Reading an antibody interface on a PilZ domain, one substitution at a time

The surface covered here is a mixed one: the end of a helix carrying both acidic and basic side chains, neighbouring strands with an exposed aromatic ring, and an acidic turn that leads into a further strand. It belongs to a PilZ domain-containing protein from Leptospira, and the sequence shown may be one domain of a longer protein. Many PilZ domains bind the bacterial second messenger cyclic di-GMP. The binder is an antibody Fv, a heavy-chain and a light-chain variable domain. Every structure, gain, loss and tie described below is a computed estimate, not a laboratory measurement.

Target sequence: MRERRQSERIYSEELCKFKVIIRSSTSVFNGFIMNISDIGVAVVSTIQSEDNIIVGEVISGQIQFPDSWDKLKFDGVIARKDYVSNDDCDSLILGIKFSNRITLPPNILKLALFVGGR

Starting binder sequence: VH: QVQLVQSGAEVKKPGASVKVSCKASGYSFLLYSIHWVRQAPGQGLEWMGYILAPTGETEYNQKFKDRVTMTRDTSTSTVYMELSSLRSEDTAVYYCARGYLYPSSLRYWGQGTLVTVSS VL: DVVMTQSPLSLPVTLGQPASISCRSSQSLLSKIGNSMLHWFQQRPGQSPRRLIYKASNRDSGVPDRFSGSGSGTDFTLKISRVEAEDVGVYYCSQSLHSPTTFGGGTKVEIK

Predicted structure:
């Protein structure tokens, strides 16, 4: 049934269509979803984004849906902060643990149903 | 084998518009941006702006902001650049180039599209 | 906008001799993790630009080892250790740290 695989993180290229805005006490980050579950989200942004955010910091955020005014608001904690460098750019990856389990919207949940190789 | 293939050369009169296409293949279109860079005859490279493939968000060079529109079609992996109110100084080769989702270096370039604006 | 200044504008060279091209930016190109976001492009006559060097000193795959980049922050150099006939063209530097992306004015390399 629904939990044979459990509520695991969803990985899909389509997640780049969902923009994430994260607000800390000192800065605002914009990024894109790398993966998401009902308990957390991984977000990628450029290094030149404001970077006063630290692991353990409480933040608020929102996920903006593609082609819609709809938003999914959340509160969370920065659980992980990684820098990644490649031949195109320098990037910042933030791992966020939601303060409360969220209900993933249908347009995100459907991405798990269409992943090949189940 | 990343490939960016652009539409063919165009001849336009002053005051007209031109729309150049850039079809991407060989990579995950939604993970990248497409930049547009133009080059007037005998001149250097001039960045015009970019569009993010996943969201359609754009950033334009202020020089062109009033006249340029970039769009994309994710179903065909194609980006379009439209330049309106053409002038003779808009005669140039227009290139598309792939970047990452934000400012990045431009490794892969299309073959270029010559746009000639003449009376 | 960040101004990218190249010198010389024209560089006639003898086959087999070294060539050196300078690029200076009006602002630092260092990212927070210490990479210089400065890139070098070659444009052969009638062709699209080709990236040679990314992040100041990293040679792209398939680029001959006679090409090297150096510098950090604001001052950068592209060197060709032994110029070959196929190296004729215009070379551009570009920065990708500050919005908008900007290019140097180009350096035309010719065989004299």
């Amino acid at each position: 049934m629904r939990e044979r695989r459990q509520s695991e993180r969803i990985y899909s290229e389509e997640l780049c269509k969902f923009k994430v805005i994260i607000r800390s006490s000192t800065s605002v980050f914009n990024g894109f979803i790398m993966n998401i579950s009902d308990i957390g989200v991984a977000v990628v942004s450029t290094i030149q984004s404001e970077d006063n955010i630290i692991v353990g910091e409480v933040i608020s955020g929102q996920i903006q849906f593609p082609d819609s005014w709809d938003k999914l608001k959340f509160d969370g904690v920065i659980a992980r902060k990684d820098y990644v460098s490649n031949d195109d750019c320098d990037s910042l990856i933030l791992g966020i643990k939601f303060s409360n389990r969220i209900t993933l919207p249908p347009n995100i949940l459907k991405l798990a149903l269409f992943v090949g190789g189940r | 084998q990343v490939q960016l293939v652009q539409s063919g050369a165009e001849v336009k009169k002053p005051g007209a518009s031109v729309k150049v296409s850039c079809k991407a293949s060989g990579y995950s279109f939604l993970l990248y941006s497409i930049h547009w860079v133009r080059q007037a005859p005998g001149q250097g490279l001039e960045w015009m702006g970019y569009i993010l493939a996943p969201t359609g968000e754009t950033e334009y060079n202020q020089k062109f902001k009033d006249r340029v529109t970039m769009t994309r079609d994710t179903s065909t992996s194609t980006v379009y650049m439209e330049l309106s109110s053409l002038r003779s100084e808009d005669t140039a080769v227009y290139y598309c180039a792939r970047g990452y989702l934000y400012p990045s270096s431009l490794r892969y370039w299309g073959q270029g599209t010559l746009v000639t604006v003449s009376s | 906008d960040v101004v990218m200044t190249q010198s010389p504008l024209s560089l006639p060279v003898t086959l087999g001799q070294p060539a050196s091209i300078s690029c200076r930016s009006s602002q630092s190109l260092l990212s927070k993790i210490g990479n210089s976001m400065l890139h070098w492009f070659q444009q052969r006559p009638g062709q699209s630009p080709r990236r040679l060097i990314y992040k100041a000193s990293n040679r792209d795959s398939g680029v001959p080892d006679r090409f090297s980049g150096s510098g950090s922050g604001t001052d950068f150099t592209l060197k060709i250790s032994r110029v070959e006939a196929e190296d004729v063209g215009v070379y551009y530097c570009s920065q990708s740290l500050h919005s908008p992306t900007t290019f140097g004015g180009g350096t035309k390399v010719e065989i004299k």

Residues are numbered sequentially along each chain shown, not by an antibody scheme. On the target, the helix contributes Glu13, Glu14, Cys16 and Lys17; the strands contribute Lys19, Phe32, Ser45, Thr46, Tyr83, Ser85, Cys89 and Asp90, among others; and the acidic turn holds Asp87 and Asp88. In the starting model, the heavy chain reaches the helix through CDR-H1 and CDR-H2, and the strands and turn through CDR-H3. The light chain covers the other side, where Lys55 and Arg51 form salt bridges with target Asp90 and Asp87. This starting binder is the first reference. Each step changes the current reference, and a substitution is carried forward only when the text says so.

1. The first step joins two heavy-chain substitutions, Leu30Thr in CDR-H1 and Ser105Arg in CDR-H3. Leu30 rests against target Glu14 and Lys17. The Ser105 side chain hydrogen-bonds to the backbone of Asp87, while its own backbone pairs with that of Asp88. If this pair is tested, it is expected to come out far behind the reference, which stays as it is. The model finds no placement it trusts, so there are no new contacts to read. Arginine has the right charge for an acidic turn, but its bulk may not suit a spot where serine sits so close; the pairing leaves the blame unassigned.

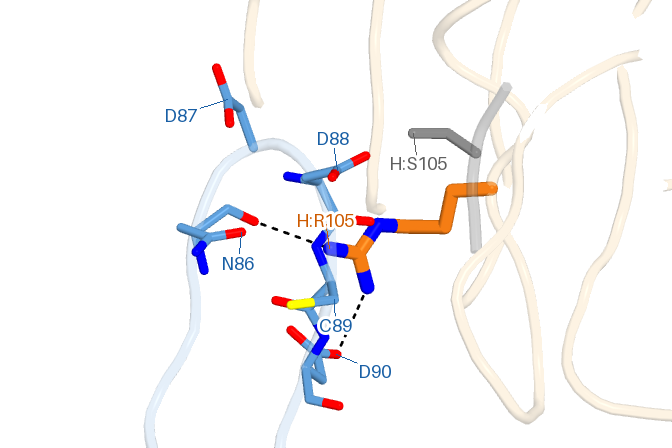
Heavy-chain Ser105Arg, with the old side chain in gray, the new one in orange and target residues Asn86 to Asp90 in blue. In every panel, a dashed line is a polar contact in that particular model; some don't hold up in repeat predictions, and the text doesn't count them.

2. Next comes heavy-chain Ser104Ala, also in CDR-H3. Ser104 lies against target Asp88 without a hydrogen bond. Scored by the model, the substitution gets a neutral verdict, and the reference is unchanged. Ala104 keeps only a faint contact with Asp88. Elsewhere, heavy-chain Arg98 gains a salt bridge with Asp88, and the backbone of light-chain Leu97 loses its hydrogen bond to Gln48. The serine hydroxyl probably contributes little here, since it had no polar partner on the target.

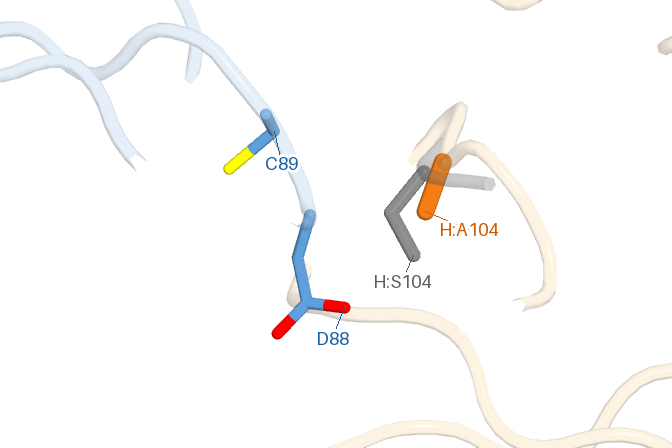
Heavy-chain Ser104Ala beside target residues Asp88 and Cys89.

3. This step pairs heavy-chain Ser28Lys in CDR-H1 with light-chain Lys55Leu in CDR-L2. Ser28 hydrogen-bonds to target Glu13. Lys55 does far more: it forms a salt bridge with Asp90 and hydrogen-bonds to Ser85 and to the backbone of Asn86 and Cys89. Set against the reference, the pair is predicted to underperform it by a wide margin, so neither change is kept. Again the model settles on no reliable arrangement. Leucine cannot replace the charge or hydrogen bonds of Lys55, which is a plausible cause, though the step does not separate the two substitutions.

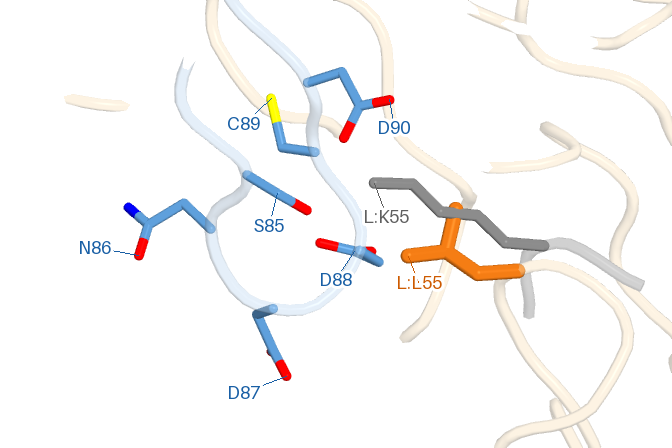
Light-chain Lys55Leu, with target residues Ser85 to Asp90.

4. Heavy-chain Ser28Leu now tests the CDR-H1 position alone. The residue being replaced is the same serine, hydrogen-bonded to target Glu13. After the substitution, the binder is predicted to hold on to the target more loosely than the reference does, and the reference stands. Leu28 still lies against Glu13 but cannot hydrogen-bond to it through its side chain, and the Leu97 backbone contact with Gln48 disappears as well. Trading a polar side chain for a greasy one beside an acid is the likely problem.

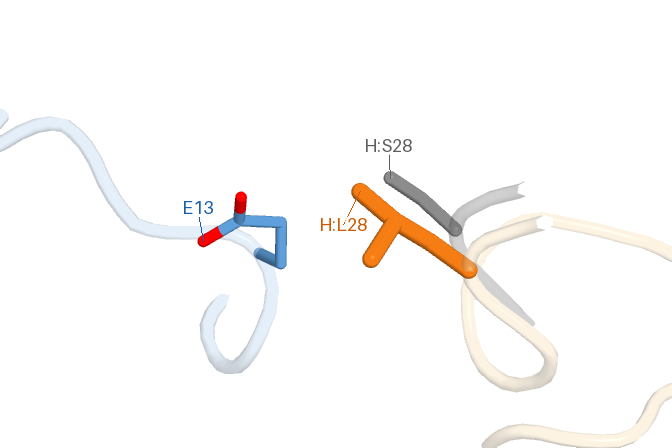
Heavy-chain Ser28Leu next to target residue Glu13.

5. Heavy-chain Ser105Arg returns, this time with light-chain Ile33Asp in CDR-L1. Ser105 has its hydrogen bonds to Asp87 and Asp88, as before; Ile33 nestles against target Ile47, Tyr83 and Asp90. The predicted affinity shows a steep decline from the reference, which remains in place. No trustworthy arrangement emerges, so the new contacts are unknown. An aspartate at position 33 would bring negative charge towards Asp90 and give up a greasy contact, which may hurt, but Ser105Arg could equally be responsible.

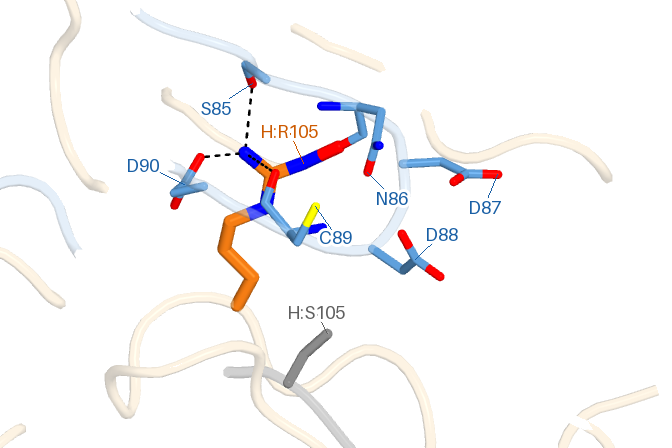
Heavy-chain Ser105Arg as modelled in this step, with target residues Ser85 to Asp90.

6. Heavy-chain Thr55Glu falls in CDR-H2, where Thr55 only grazes target Cys16, Lys17 and Phe32. For this substitution, binding to the target is predicted to be lower, and the reference does not change. Glu55 lies against Phe32, and light-chain Lys32 gains a salt bridge with Asp51. No new salt bridge to nearby Lys17 appears. The listed contacts, if anything, increase, so they do not explain the loss.

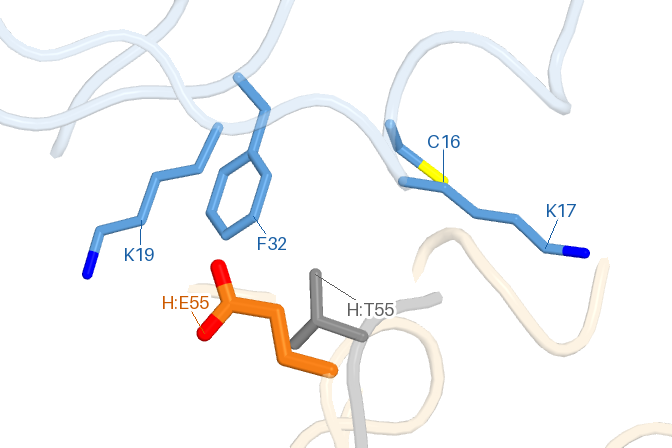
Heavy-chain Thr55Glu, with target residues Cys16, Lys17, Lys19 and Phe32.

7. Heavy-chain Tyr102Ala cuts back a large CDR-H3 side chain that lies against target Ser45, Thr46 and Cys89. If it is tested, it should come out about level with the reference, according to the model, and it is not carried forward. Ala102 retains only a slight contact with Thr46. In this version of the interface, the tyrosine ring seems to add little, perhaps because its neighbours are mostly small.

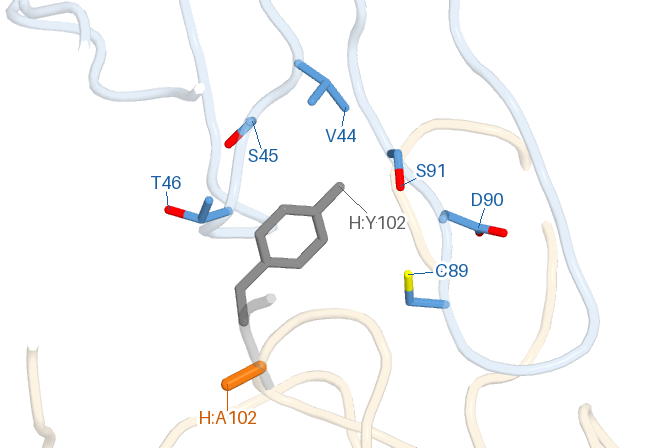
Heavy-chain Tyr102Ala, with target residues Val44, Ser45, Thr46, Cys89, Asp90 and Ser91.

8. Light-chain Tyr54Pro changes a framework residue that leans on target Asp87. The computed verdict is neutral, and the reference stays. Pro54 scarcely meets Asp87, and the salt bridges from heavy-chain Arg107 and light-chain Arg51 to that same aspartate vanish. Heavy-chain Leu52 gains contact with Phe32. Losing so much around Asp87 at no predicted cost is not explained by the contacts alone; the gain at Phe32 may offset part of it.

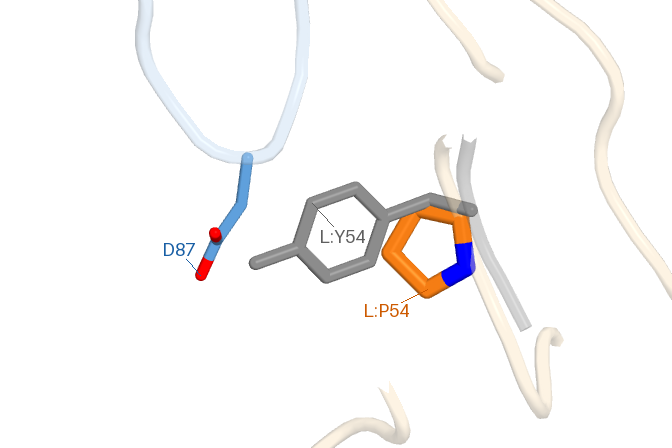
Light-chain Tyr54Pro beside target residue Asp87.

9. Two substitutions follow together: heavy-chain Leu101Arg in CDR-H3 and light-chain Tyr54Phe in the framework. Leu101 touches target Phe32, and Tyr54 touches Asp87. Against the reference, the pair is predicted to match it, so the reference is kept. Arg101 and Phe54 keep the same target neighbours as the residues they replace. Heavy-chain Arg98 gains a salt bridge with Asp88, while light-chain Arg51 loses its own with Asp87. Preserved contacts fit a level result, though opposing effects could also cancel.

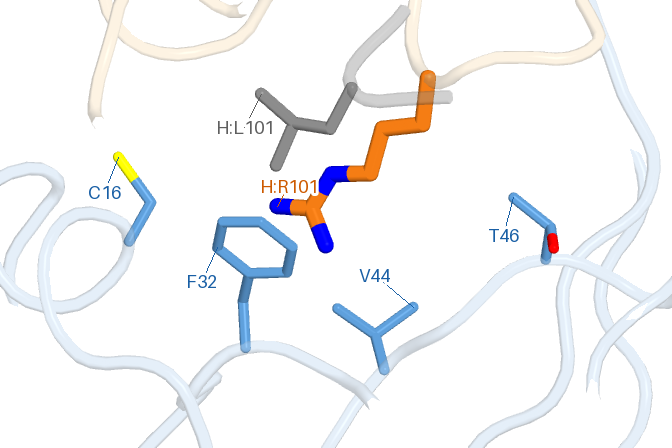
Heavy-chain Leu101Arg, with target residues Cys16, Phe32, Val44 and Thr46.

10. Here heavy-chain Arg107Lys in CDR-H3 joins light-chain Leu97Tyr in CDR-L3. Arg107 forms a salt bridge with target Asp87, and the backbone of Leu97 hydrogen-bonds to Gln48. After this pair, the binder is predicted to hold on to the target more tightly than the reference does. Both substitutions are carried forward into a new reference. Lys107 keeps the salt bridge, as its positive charge allows, while Tyr97 only brushes Ile47 and Ser49. Heavy-chain Arg98 now bridges to Asp88, and heavy-chain Tyr102 reaches Phe32. Which substitution drives the gain cannot be told.

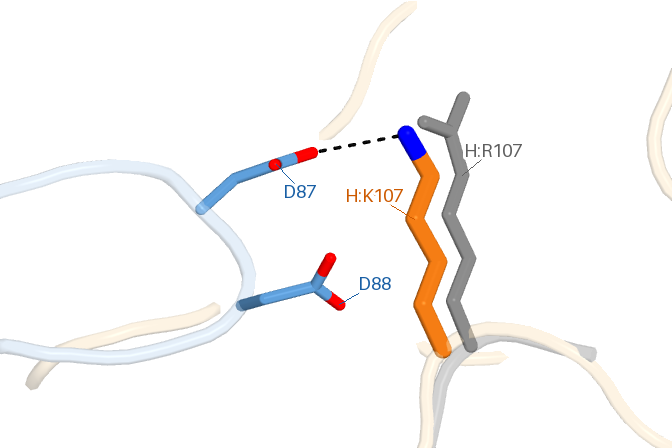
Heavy-chain Arg107Lys, with target residues Asp87 and Asp88.

11. From the new reference, heavy-chain Leu30Ser and Tyr102Arg are made together. Leu30 rests against target Glu14 and Lys17. Tyr102 now contacts Phe32, Val44, Ser45 and Thr46, and its side chain hydrogen-bonds to the backbone of Asn30. The predicted affinity drops far below that of the reference, which is retained. Ser30 makes only light contact with Cys16 and Lys17, and Arg102 keeps Thr46 alone. Swapping an aromatic ring for a charged chain beside Phe32 may be costly, but the loss of Leu30 is tangled up in the same result.

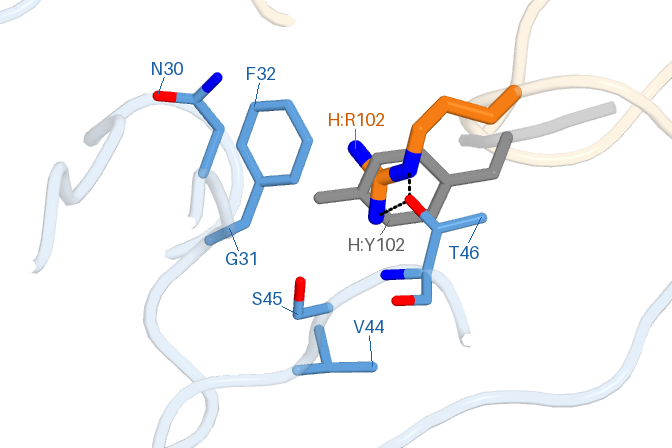
Heavy-chain Tyr102Arg, with target residues Asn30, Gly31, Phe32, Val44, Ser45 and Thr46.

12. Heavy-chain Pro103Asn alters a CDR-H3 residue that has no lasting contact with the target. For this substitution, binding is predicted to be higher, and Asn103 enters the reference. Its side chain hydrogen-bonds to the backbone of Asp88 and lies against Cys89. Heavy-chain Leu52 and Thr55 also come to rest on Phe32, while Pro54 loses its contact with Lys17. A polar side chain where proline offered none is the likely source of the gain, perhaps helped by the shift around Phe32.

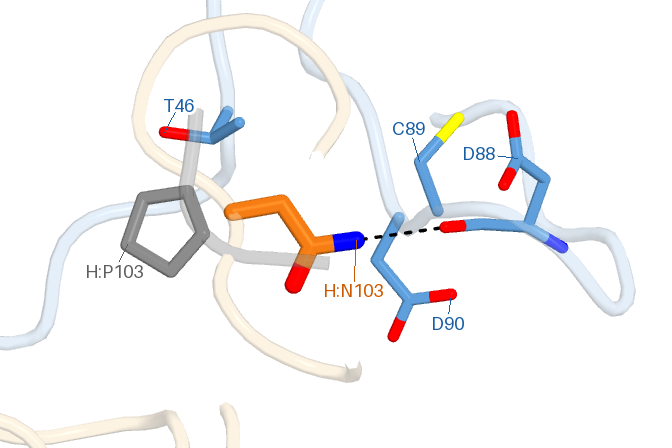
Heavy-chain Pro103Asn, with target residues Thr46, Asp88, Cys89 and Asp90.

13. Heavy-chain Ser28Tyr is combined with light-chain Asn35Ser in CDR-L1. Ser28 hydrogen-bonds to target Glu13, and Asn35 to both Ser85 and Asp90. If the pair is tested, it is expected to come out behind the reference, which therefore stays. Tyr28 touches Glu13 without the hydrogen bond, and Ser35 keeps Asp90 but loses Ser85. Fewer polar contacts at both positions fit the decline, and the step cannot apportion it.

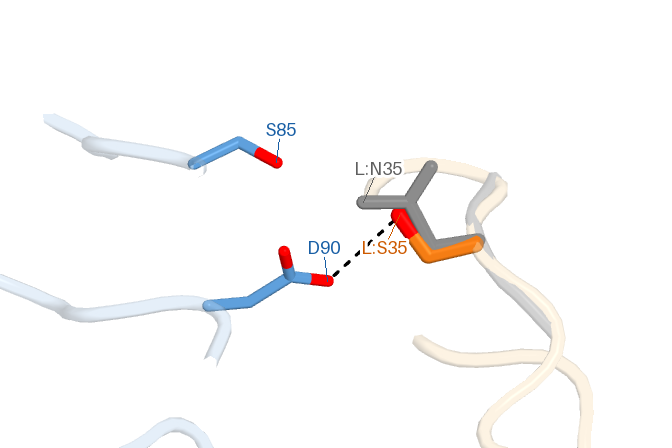
Light-chain Asn35Ser, with target residues Ser85 and Asp90.

14. Heavy-chain Pro54Asn is in CDR-H2, where Pro54 lies against target Cys16. Scored by the model, it earns a verdict of gain, and Asn54 joins the reference. The new side chain hydrogen-bonds to the backbone of Cys16 and also touches Phe32. Heavy-chain Tyr100 adds contacts with Thr46 and Asp88, while light-chain Met37 and Tyr97 each give one up. As at position 103, a polar side chain probably helps by finding a partner that proline's cannot.

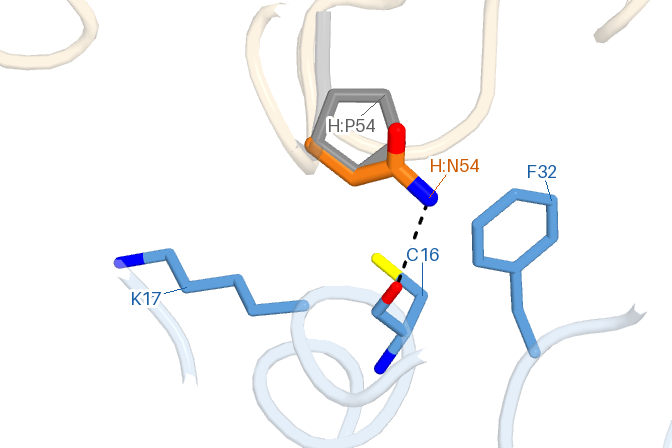
Heavy-chain Pro54Asn, with target residues Cys16, Lys17 and Phe32.

15. Heavy-chain Tyr102Leu revisits the centre of CDR-H3, where Tyr102 now rests against target Phe32. Set beside the reference, it is predicted to underperform, and the tyrosine stays. Leu102 sits on Ser45 and Thr46 instead, and heavy-chain Tyr100 and Leu101 lose contacts with those same residues. The lost aromatic contact with Phe32 is a likely reason. It also fits the level result for alanine in step 7, since in that earlier reference Tyr102 was not touching Phe32.

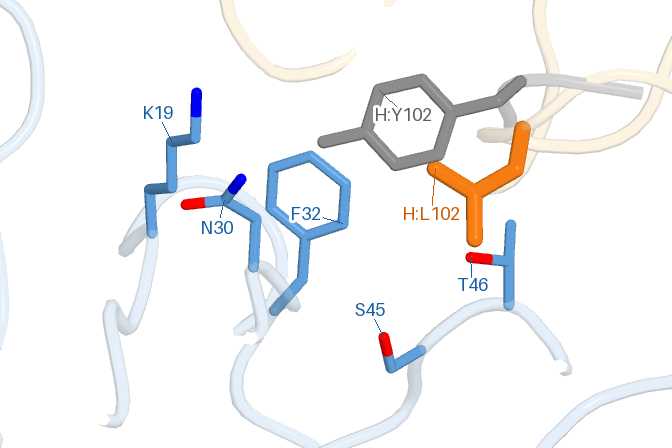
Heavy-chain Tyr102Leu, with target residues Lys19, Asn30, Phe32, Ser45 and Thr46.

The best design is the reference left by step 14. It differs from the start by heavy-chain Pro54Asn, Pro103Asn and Arg107Lys and light-chain Leu97Tyr, and is predicted to bind far better than the starting binder.

Final binder sequence: VH: QVQLVQSGAEVKKPGASVKVSCKASGYSFLLYSIHWVRQAPGQGLEWMGYILANTGETEYNQKFKDRVTMTRDTSTSTVYMELSSLRSEDTAVYYCARGYLYNSSLKYWGQGTLVTVSS VL: DVVMTQSPLSLPVTLGQPASISCRSSQSLLSKIGNSMLHWFQQRPGQSPRRLIYKASNRDSGVPDRFSGSGSGTDFTLKISRVEAEDVGVYYCSQSYHSPTTFGGGTKVEIK

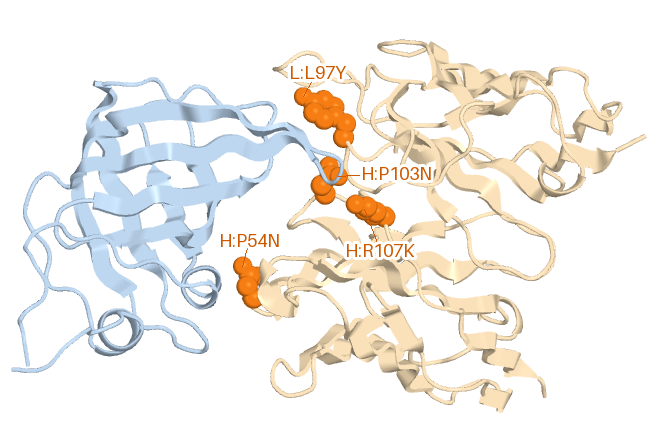
The whole final complex, with the target in pale blue, the binder in pale orange and the side chains that differ from the start as orange spheres.

What does this target want from a binder? Around its acidic turn and the strand beyond, the predictions favor positive charge. In the final model, heavy-chain Arg98 and Lys107 form salt bridges with Asp88 and Asp87, and light-chain Lys55 does so with Asp90. Lys55 looks worth keeping, although its replacement was tried only alongside another change. Charge is not enough by itself, however: arginine at heavy-chain 105 appears in two steps with large predicted losses, each time with a partner, so a small serine is the safer choice there.

Near the helix, the predictions favor small polar side chains that find a hydrogen bond. Heavy-chain Ser28 pairs with Glu13, and leucine alone in its place is predicted to weaken binding. Asn54 gains a bond to the backbone of Cys16. Asn103 applies the same idea at the turn, though its hydrogen bond is absent from the final model, where only its contact with Cys89 remains. Glutamate at heavy-chain 55 is best avoided, for reasons the contacts do not show.

Around Phe32, the predictions favor greasy and aromatic company. Heavy-chain Tyr102 matters more once it reaches that ring, where leucine is predicted to be worse. Leu30 may matter too, since both pairs that replaced it with a small polar residue fell far behind. On the light chain, Ile33 and Asn35 are sensible to keep, with the same caution about paired changes. Heavy-chain Ser104 and light-chain Tyr54 look more forgiving, and are better places to vary the sequence than to seek large gains.